User: Which surface of ribonuclease P protein subunit p29 does this nanobody cover?

Target: MSSKHFICQRKGVSLDDAEMLHDLWSQYAEGFLKQHNINEDNVKSRSDLKDIVQKMELIGAKIEIKKAKCSSIVGTRGIIIMDSKNMLTLVNLAGRVIHLPKIDCVFEMSIGNLTLLVFGKFLTMRIADRCVKTYKNVLSHEL

Starting nanobody: QVQLVESGGGLVQPGRSLRLSCAASGYNFSDVILAWYRQAPGKQRELVASIVSERMTGYADSVKGRFTISRDNGKNTVYLQMNSLKPEDTAVYYCNVMFSDYWGQGTQVTVSS

Predicted complex (target, then binder):
């Protein structure tokens, strides 16, 4: 059963609930980076960054879609509310639910001062098998 | 068929504890956000607690420090441990797959002298 069966598509979702989820995720994500001693000064030199970030929980992350098969959703900002094998589900700033196939998407995700460029095709595995590739900001332009 | 069934409600005195359980069936809920909501008479339903993972749980300000949400994915069950109960915690408590139309039928919690 896909994640789409659990999210009401015809009814807006509570933006207040989604923002609370994002606040929880923000605390988690900053703690996650601190736990692994990842910061803007050393992120470019971390050869293990991919392995570390692939274990990261994405539920609650605010993202901006940079590439998608459906070009009309590029530039959309939203909060991830479901992360299934093949799909991300997010709620945008208007409270509308957007289903984003992972295979064709690229998105940005910011954690404190770091911005990660995440390729959805590498997220189609179980959460423990994910990987992340970063192309800008304080995360490496050398990698 | 997807079902959510709450249990563990009842009448208790202020300062006591209750543990609510919500058993889910018809789907493995390990990849969804589970939540407890409550609704007191004459009030709107409000989010009480949510759980994404063991390390990502959230609580309404009114219950922080008193309530703990947890889940057992092996039993497909979510729990709400409610300590130091107050009369204002009196409500019907519902479990829910967050952001979905899947709700339990609710369990009454009454905190009264």
């Amino acid at each position: 059963m896909s994640s789409k069966h659990f999210i009401c598509q015809r009814k807006g979702v509570s933006l207040d609930d989604a923002e609370m989820l994002h606040d929880l995720w923000s605390q988690y994500a900053e703690g996650f980076l601190k736990q692994h001693n990842i910061n803007e000064d050393n992120v470019k030199s971390r050869s293990d960054l991919k392995d570390i970030v692939q274990k990261m929980e994405l539920i609650g992350a605010k993202i901006e879609i940079k590439k998608a098969k459906c070009s009309s959703i590029v530039g959309t900002r939203g909060i991830i509310i479901m992360d299934s094998k093949n799909m991300l589900t997010l709620v945008n700033l208007a409270g509308r639910v957007i289903h984003l196939p992972k295979i064709d998407c690229v998105f940005e995700m910011s954690i404190g001062n770091l911005t990660l460029l995440v390729f959805g095709k590498f997220l189609t595995m179980r959460i423990a098998d994910r990987c992340v590739k970063t192309y800008k900001n304080v995360l490496s332009h050398e990698l | 068929q997807v079902q959510l069934v709450e249990s563990g409600g009842g009448l208790v005195q202020p300062g006591r504890s209750l543990r609510l359980s919500c058993a889910a069936s018809g789907y493995n809920f390990s990849d969804v956000i589970l939540a407890w909501y409550r609704q007191a008479p004459g009030k709107q339903r409000e989010l009480v607690a949510s759980i994404v993972s063991e390390r990502m749980t959230g609580y309404a300000d009114s219950v922080k420090g008193r309530f703990t949400i947890s889940r057992d994915n092996g039993k497909n069950t979510v729990y709400l441990q409610m300590n130091s109960l107050k009369p204002e915690d009196t409500a019907v408590y519902y479990c829910n797959v967050m952001f979905s139309d899947y709700w339990g039928q609710g369990t009454q919690v009454t905190v009264s002298s």

Advisor: A largely hydrophobic one: a helical face bearing target D17, L21, L24 and Y28, the neighboring I59 and I81, and the N-terminal segment around F6. All three CDR loops and some framework residues take part. Every structure and binding effect here is computed, not measured. Each round is compared with the reference, the best design so far.

User: Binder R55 and G58 graze target Q35 and L24. Binder F99 lies against target V13, D17, A18, L21 and I81, with a backbone hydrogen bond to C8. Does R55M/G58L/F99L raise binding?

Advisor: It doesn't; predicted binding falls sharply. The pose shifts, with M55 meeting target K55 and E57, and L58 meeting target L24. L99 loses target V13, L21 and the hydrogen bond, so leucine may underfill this site.

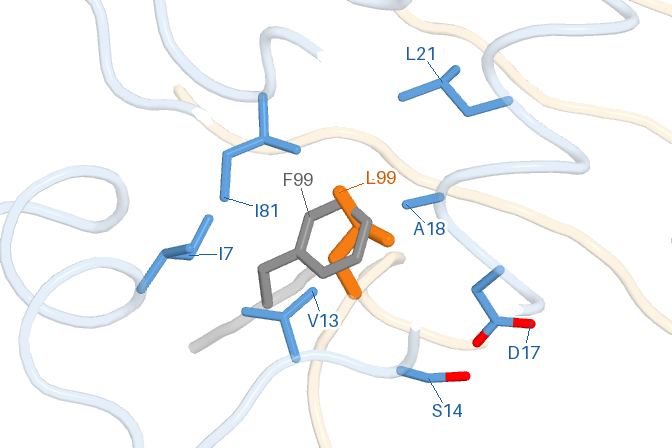
F99L, with the old side chain gray, the new one orange, and target residues including V13, L21 and I81 blue. Only one of the repeated predictions is pictured each time, with dashes for its possible hydrogen bonds; the description keeps to bonds found in a majority of the models.

User: Binder M56 rests on target L24, W25 and Y28, and F99 on the patch around target L21. Is M56L/F99M a downgrade?

Advisor: Yes, a large predicted downgrade. No reliable pose emerges, so contacts cannot explain it.

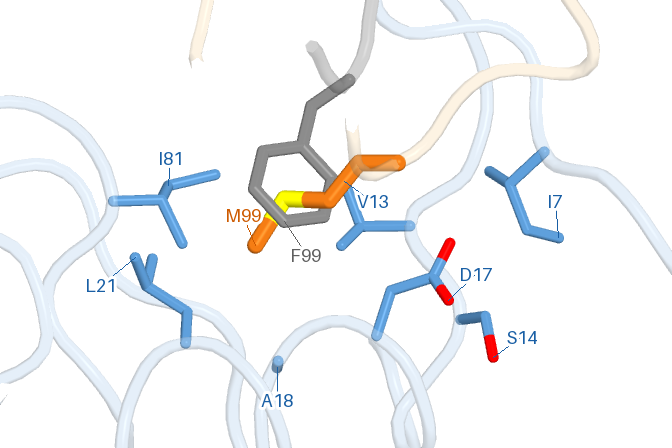
F99M beside target V13, L21 and I81.

User: Binder D31 brushes target M82, and Y102 leans on target F6. Say we make D31Y/Y102L: gain, loss or no real change?

Advisor: A predicted loss. Neither new residue holds a steady contact, and giving up the aromatic pairing with target F6 may contribute.

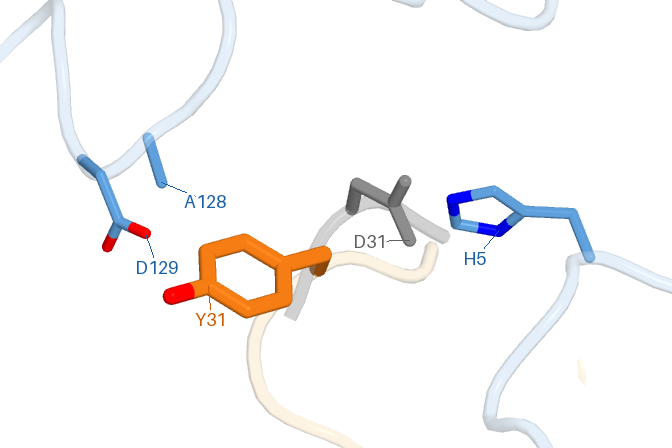
D31Y with target H5, A128 and D129.

User: Binder Y27 touches target M1 and F6, T57 skims target L24, and F99 occupies its hydrophobic patch. How would you sum up Y27S/T57N/F99Y?

Advisor: A steep predicted decline. S27 loses its contacts, including a hydrogen bond to target M1, while N57 stays marginal. Y99 keeps only target V13, L21 and I81; its hydroxyl may suit these nonpolar neighbors poorly.

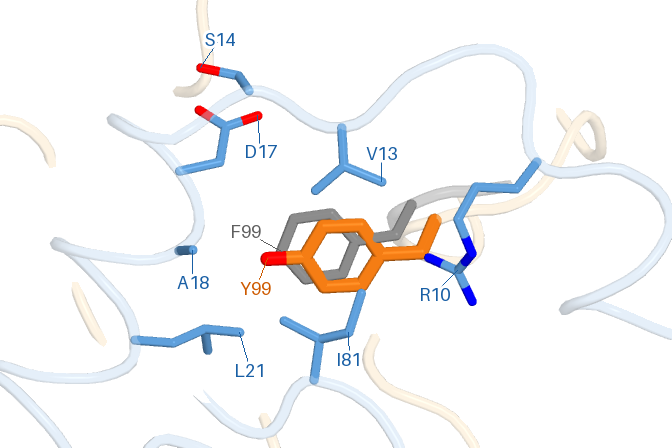
F99Y among target V13, D17, L21 and I81.

User: Binder I33 contacts target L21 and I59, F99 shares that leucine, and Y102 meets target F6. Does I33T/F99L/Y102K raise binding?

Advisor: It doesn't; computed binding is far weaker. T33 hardly reaches target I59, and K102 has no stable partner. L99 touches target V13 and I81 and makes a backbone hydrogen bond to R10, which probably cannot repay the lost hydrophobic packing.

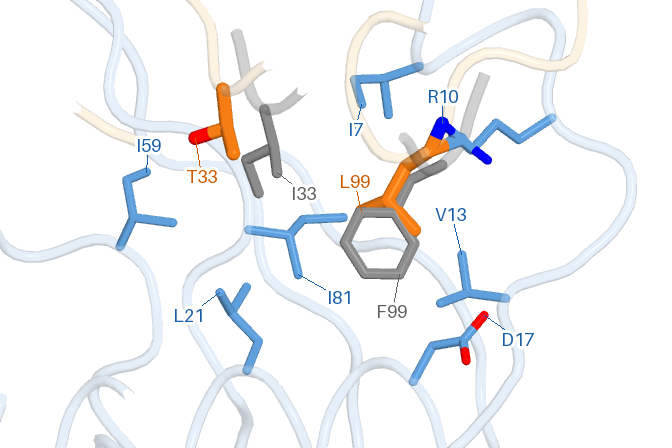
F99L and I33T with target V13, L21, I59 and I81.

User: Binder S100 sits against target F6, and D101 against target C8. Should S100W/D101V count as a downgrade?

Advisor: Yes, the prediction is worse. W100 still meets target F6, but V101 disengages, and binder M98 and Y102 lose target D17 and F6. The bulky tryptophan may disturb CDR3.

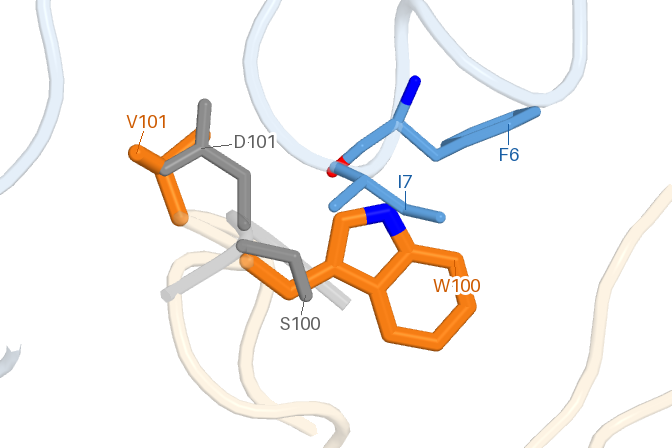
S100W and D101V near target F6 and I7, with the old binder laid onto the new pose.

User: Binder I33 lies on target L21 and I59, while G58 just reaches target L24. With I33V/G58V, gain, loss or neither?

Advisor: No real predicted change, so the starting design remains the reference. V33 loosens its contacts, V58 settles on target L24, and binder D31 gains a backbone hydrogen bond with target D83. These effects may cancel.

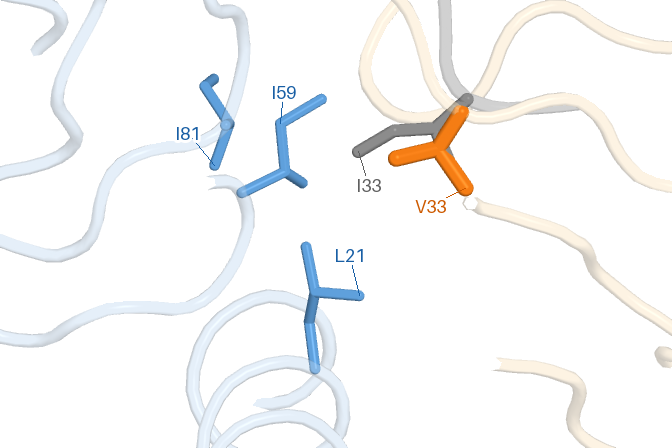
I33V beside target L21, I59 and I81.

User: Binder S30 has no regular partner, and I33 has target L21 and I59. Describe S30I/I33V.

Advisor: Improvement, as modelled, and this becomes the reference. I30 reaches target R126, while V33 keeps target I59. Isoleucine may add useful packing along the arginine's aliphatic stem, though neither replacement is tested alone.

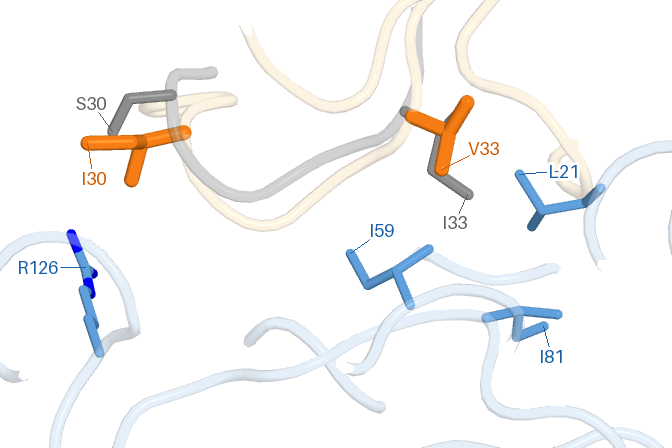
I33V and S30I with target L21, I59, I81 and R126.

User: In this reference, binder G58 and S100 lightly touch target L24 and C8. Does G58A/S100D raise binding?

Advisor: It doesn't; predicted binding drops greatly. A58 rests on target L24, while D100 only grazes target F6 and R10. Since the larger valine at 58 is tolerated alongside I33V, a poorly paired charge at 100 is the likelier cause.

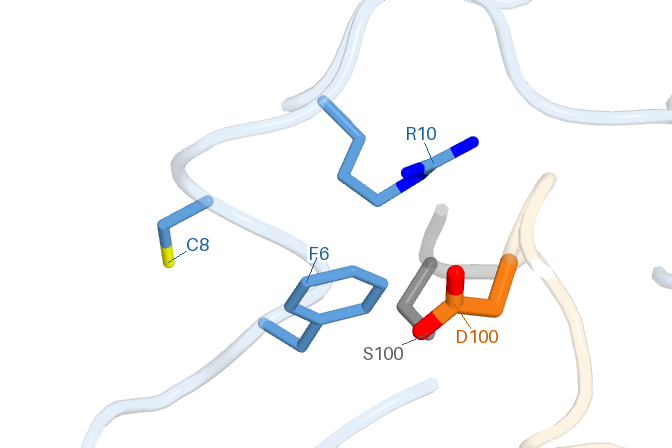
S100D near target F6, C8 and R10.

User: Binder R55 brushes target Y28, F32 and Q35, and F99 covers target V13, D17, A18, L21 and I81. Is R55K/F99Y a downgrade?

Advisor: Yes, a severe one in the predictions. K55 holds no contact, yet Y99 keeps all those neighbors. The contacts explain little, although burying a hydroxyl could be costly.

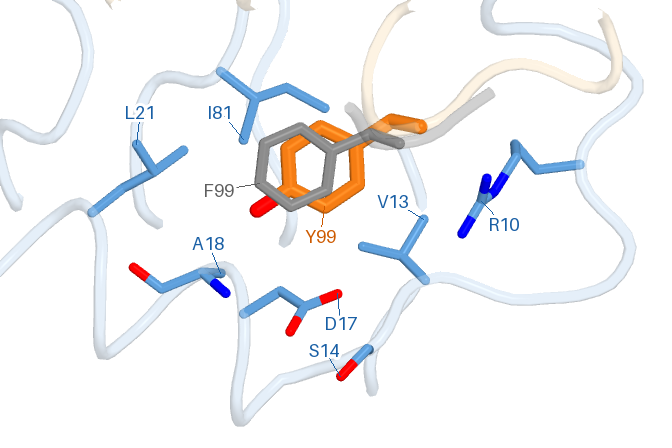
F99Y against target V13, D17, A18, L21 and I81.

User: Binder V32 touches target M82, and M56 spans target L24, W25, Y28 and E57. Suppose we introduce V32Y/M56I: gain, loss or no change?

Advisor: A predicted gain, and both are carried forward. Y32 keeps target M82, adds F6 and I7, and hydrogen-bonds to the F6 backbone. I56 retains target Y28 and E57. The larger ring at 32 plausibly helps by bridging the target's strand and N-terminal segment, but the two effects cannot be separated.

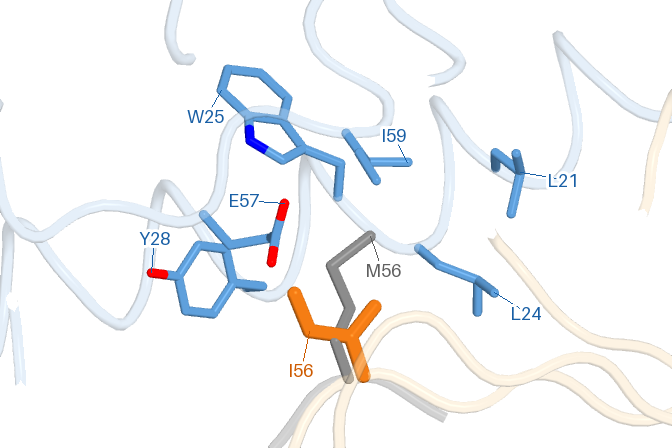
M56I with target L24, W25, Y28 and E57.

User: Binder Y27 now lies on target K4 and F6, and I56 on target Y28 and E57. What is the short verdict on Y27G/I56Y?

Advisor: A predicted decline. Y56 adds target L24, W25 and a hydrogen bond to the I59 backbone. However, G27 disengages, binder F29 loses target F6, and binder D31 loses target D83 and S84. Glycine may leave CDR1 too flexible.

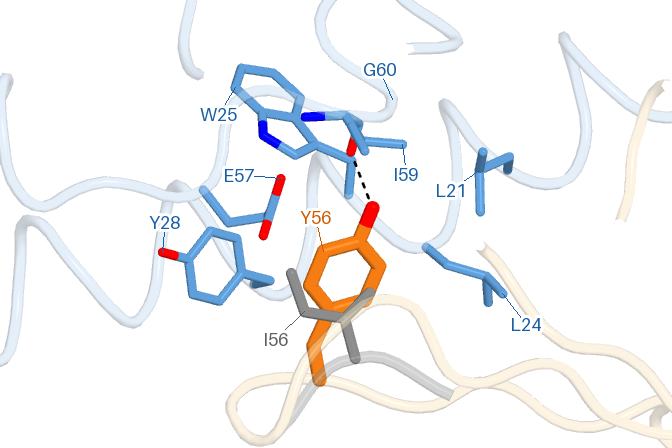
I56Y among target L24, W25, Y28, E57 and I59.

User: Binder Y27 meets target K4 and F6, and S50 skims target L21 and L24. Binder D101 touches target C8 and forms a salt bridge with K11. Does Y27F/S50L/D101N raise binding?

Advisor: It does in the predictions, giving a new reference. L50 sits on target L24, while F27 and N101 make no lasting contact. Binder D31 gains a backbone hydrogen bond with target D83, and binder R55 settles on target Y28. Together with the leucine pairing, these may outweigh the lost salt bridge.

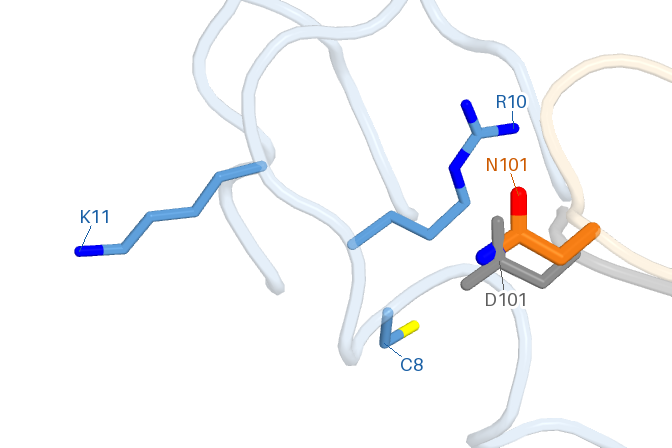
D101N near target C8, R10 and K11.

User: Binder F27 is unengaged and T57 grazes target L24. Binder D31 lies along target M82, D83 and S84, with that backbone bond. Is F27M/D31R/T57V a downgrade?

Advisor: Yes, a large computed downgrade. M27 and V57 make only glancing contacts. R31 loses the bond and merely brushes target I59 and S84, while binder V33 leaves target I59. Arginine may be too long to fit beside the strand.

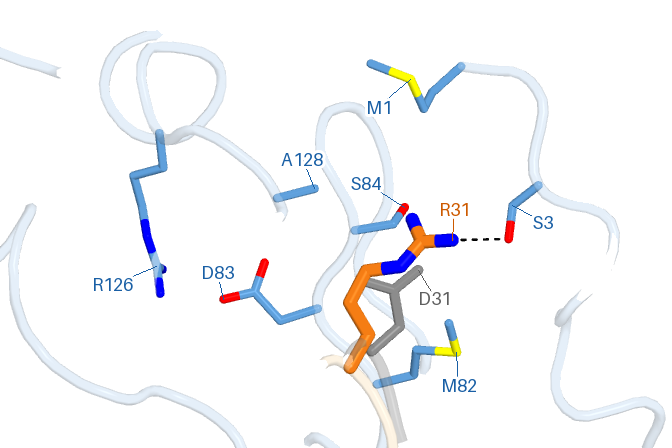
D31R with target M82, D83, S84 and R126.

User: Binder L50 rests on target L24, and F99 on the patch around target L21 and I81. Would L50W/F99D bring a gain, a loss or neither?

Advisor: A heavy predicted loss, with no dependable pose to inspect. A charge in the hydrophobic patch is a plausible cause, as is crowding by tryptophan.

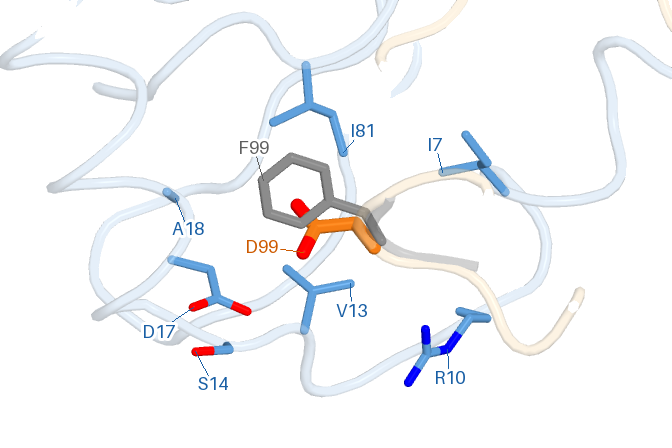
F99D near target V13, D17 and I81, with the variant laid onto the earlier design's pose.

User: Binder D31 runs along target M82 to S84, and R55 leans on target Y28. Briefly, what does D31R/R55F do?

Advisor: It brings a sharp predicted decline. F55 keeps target Y28, but R31 retains only target S84 and loses the backbone bond. Both arginine variants lose that bond, which points toward position 31 without isolating it.

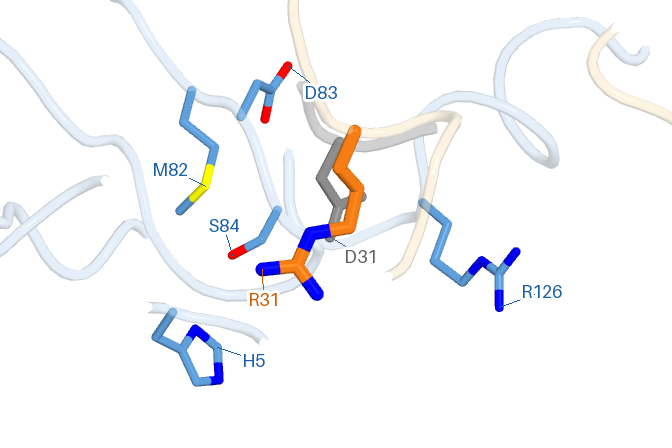
D31R beside target H5, M82, D83 and S84.

User: Binder I30 now only just reaches target A128, and G58 target L24. Does I30V/G58S raise binding?

Advisor: It doesn't; predicted binding is flat, and the reference stays. V30 has no steady partner, while S58 meets target L24. Binder Y32 gains hydrogen bonds to the target backbone at H5 and I7, but binder I56 loses target L24, perhaps an even trade.

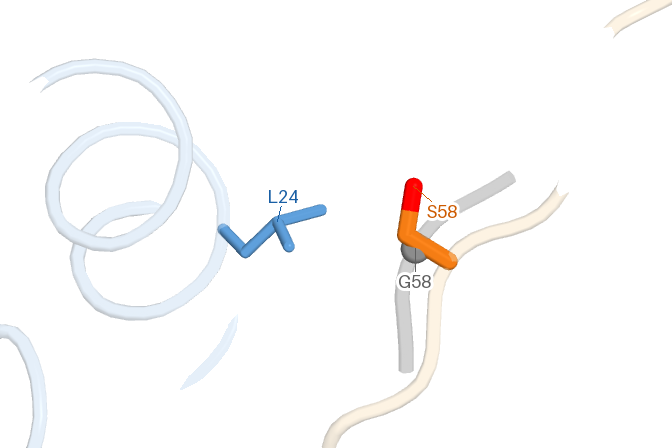
G58S beside target L24.

User: Which design comes out best overall?

Advisor: The one carrying Y27F/S30I/V32Y/I33V/S50L/M56I/D101N, which has a confidently modelled interface and is predicted to bind far better than the start.

Its sequence: QVQLVESGGGLVQPGRSLRLSCAASGFNFIDYVLAWYRQAPGKQRELVALIVSERITGYADSVKGRFTISRDNGKNTVYLQMNSLKPEDTAVYYCNVMFSNYWGQGTQVTVSS

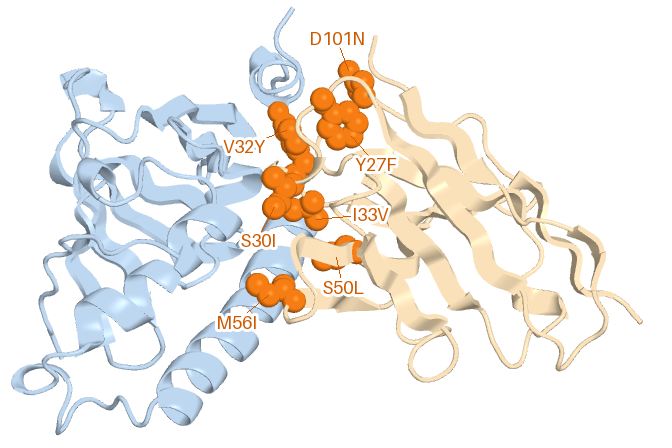
The whole final complex, with the target pale blue, the binder pale orange, and side chains that differ from the start as orange spheres.

User: What does this target want from a binder?

Advisor: The predictions favor phenylalanine at binder 99, against target V13, D17, A18, L21 and I81. Every variant with leucine, methionine, tyrosine or aspartate there fares far worse, though each carries other replacements too.

In CDR1, they favor aspartate at 31, its backbone paired with target D83, tyrosine at 32 across target I7 and M82, and a branched hydrophobic residue at 33 on target I59. In CDR2, they favor aliphatic side chains: L50 on target L24, V52 on target E57 and I59, and I56 against target L24, W25 and Y28. From the framework, Y37 hydrogen-bonds to target D17 and L47 covers target M20, although neither is varied.

They disfavor designs with arginine at 31, glycine or serine at 27, and aspartate or tryptophan at 100. Extra contact at 58 brings no evident predicted benefit, and new packing appears most useful when it leaves binder D31 and F99 seated.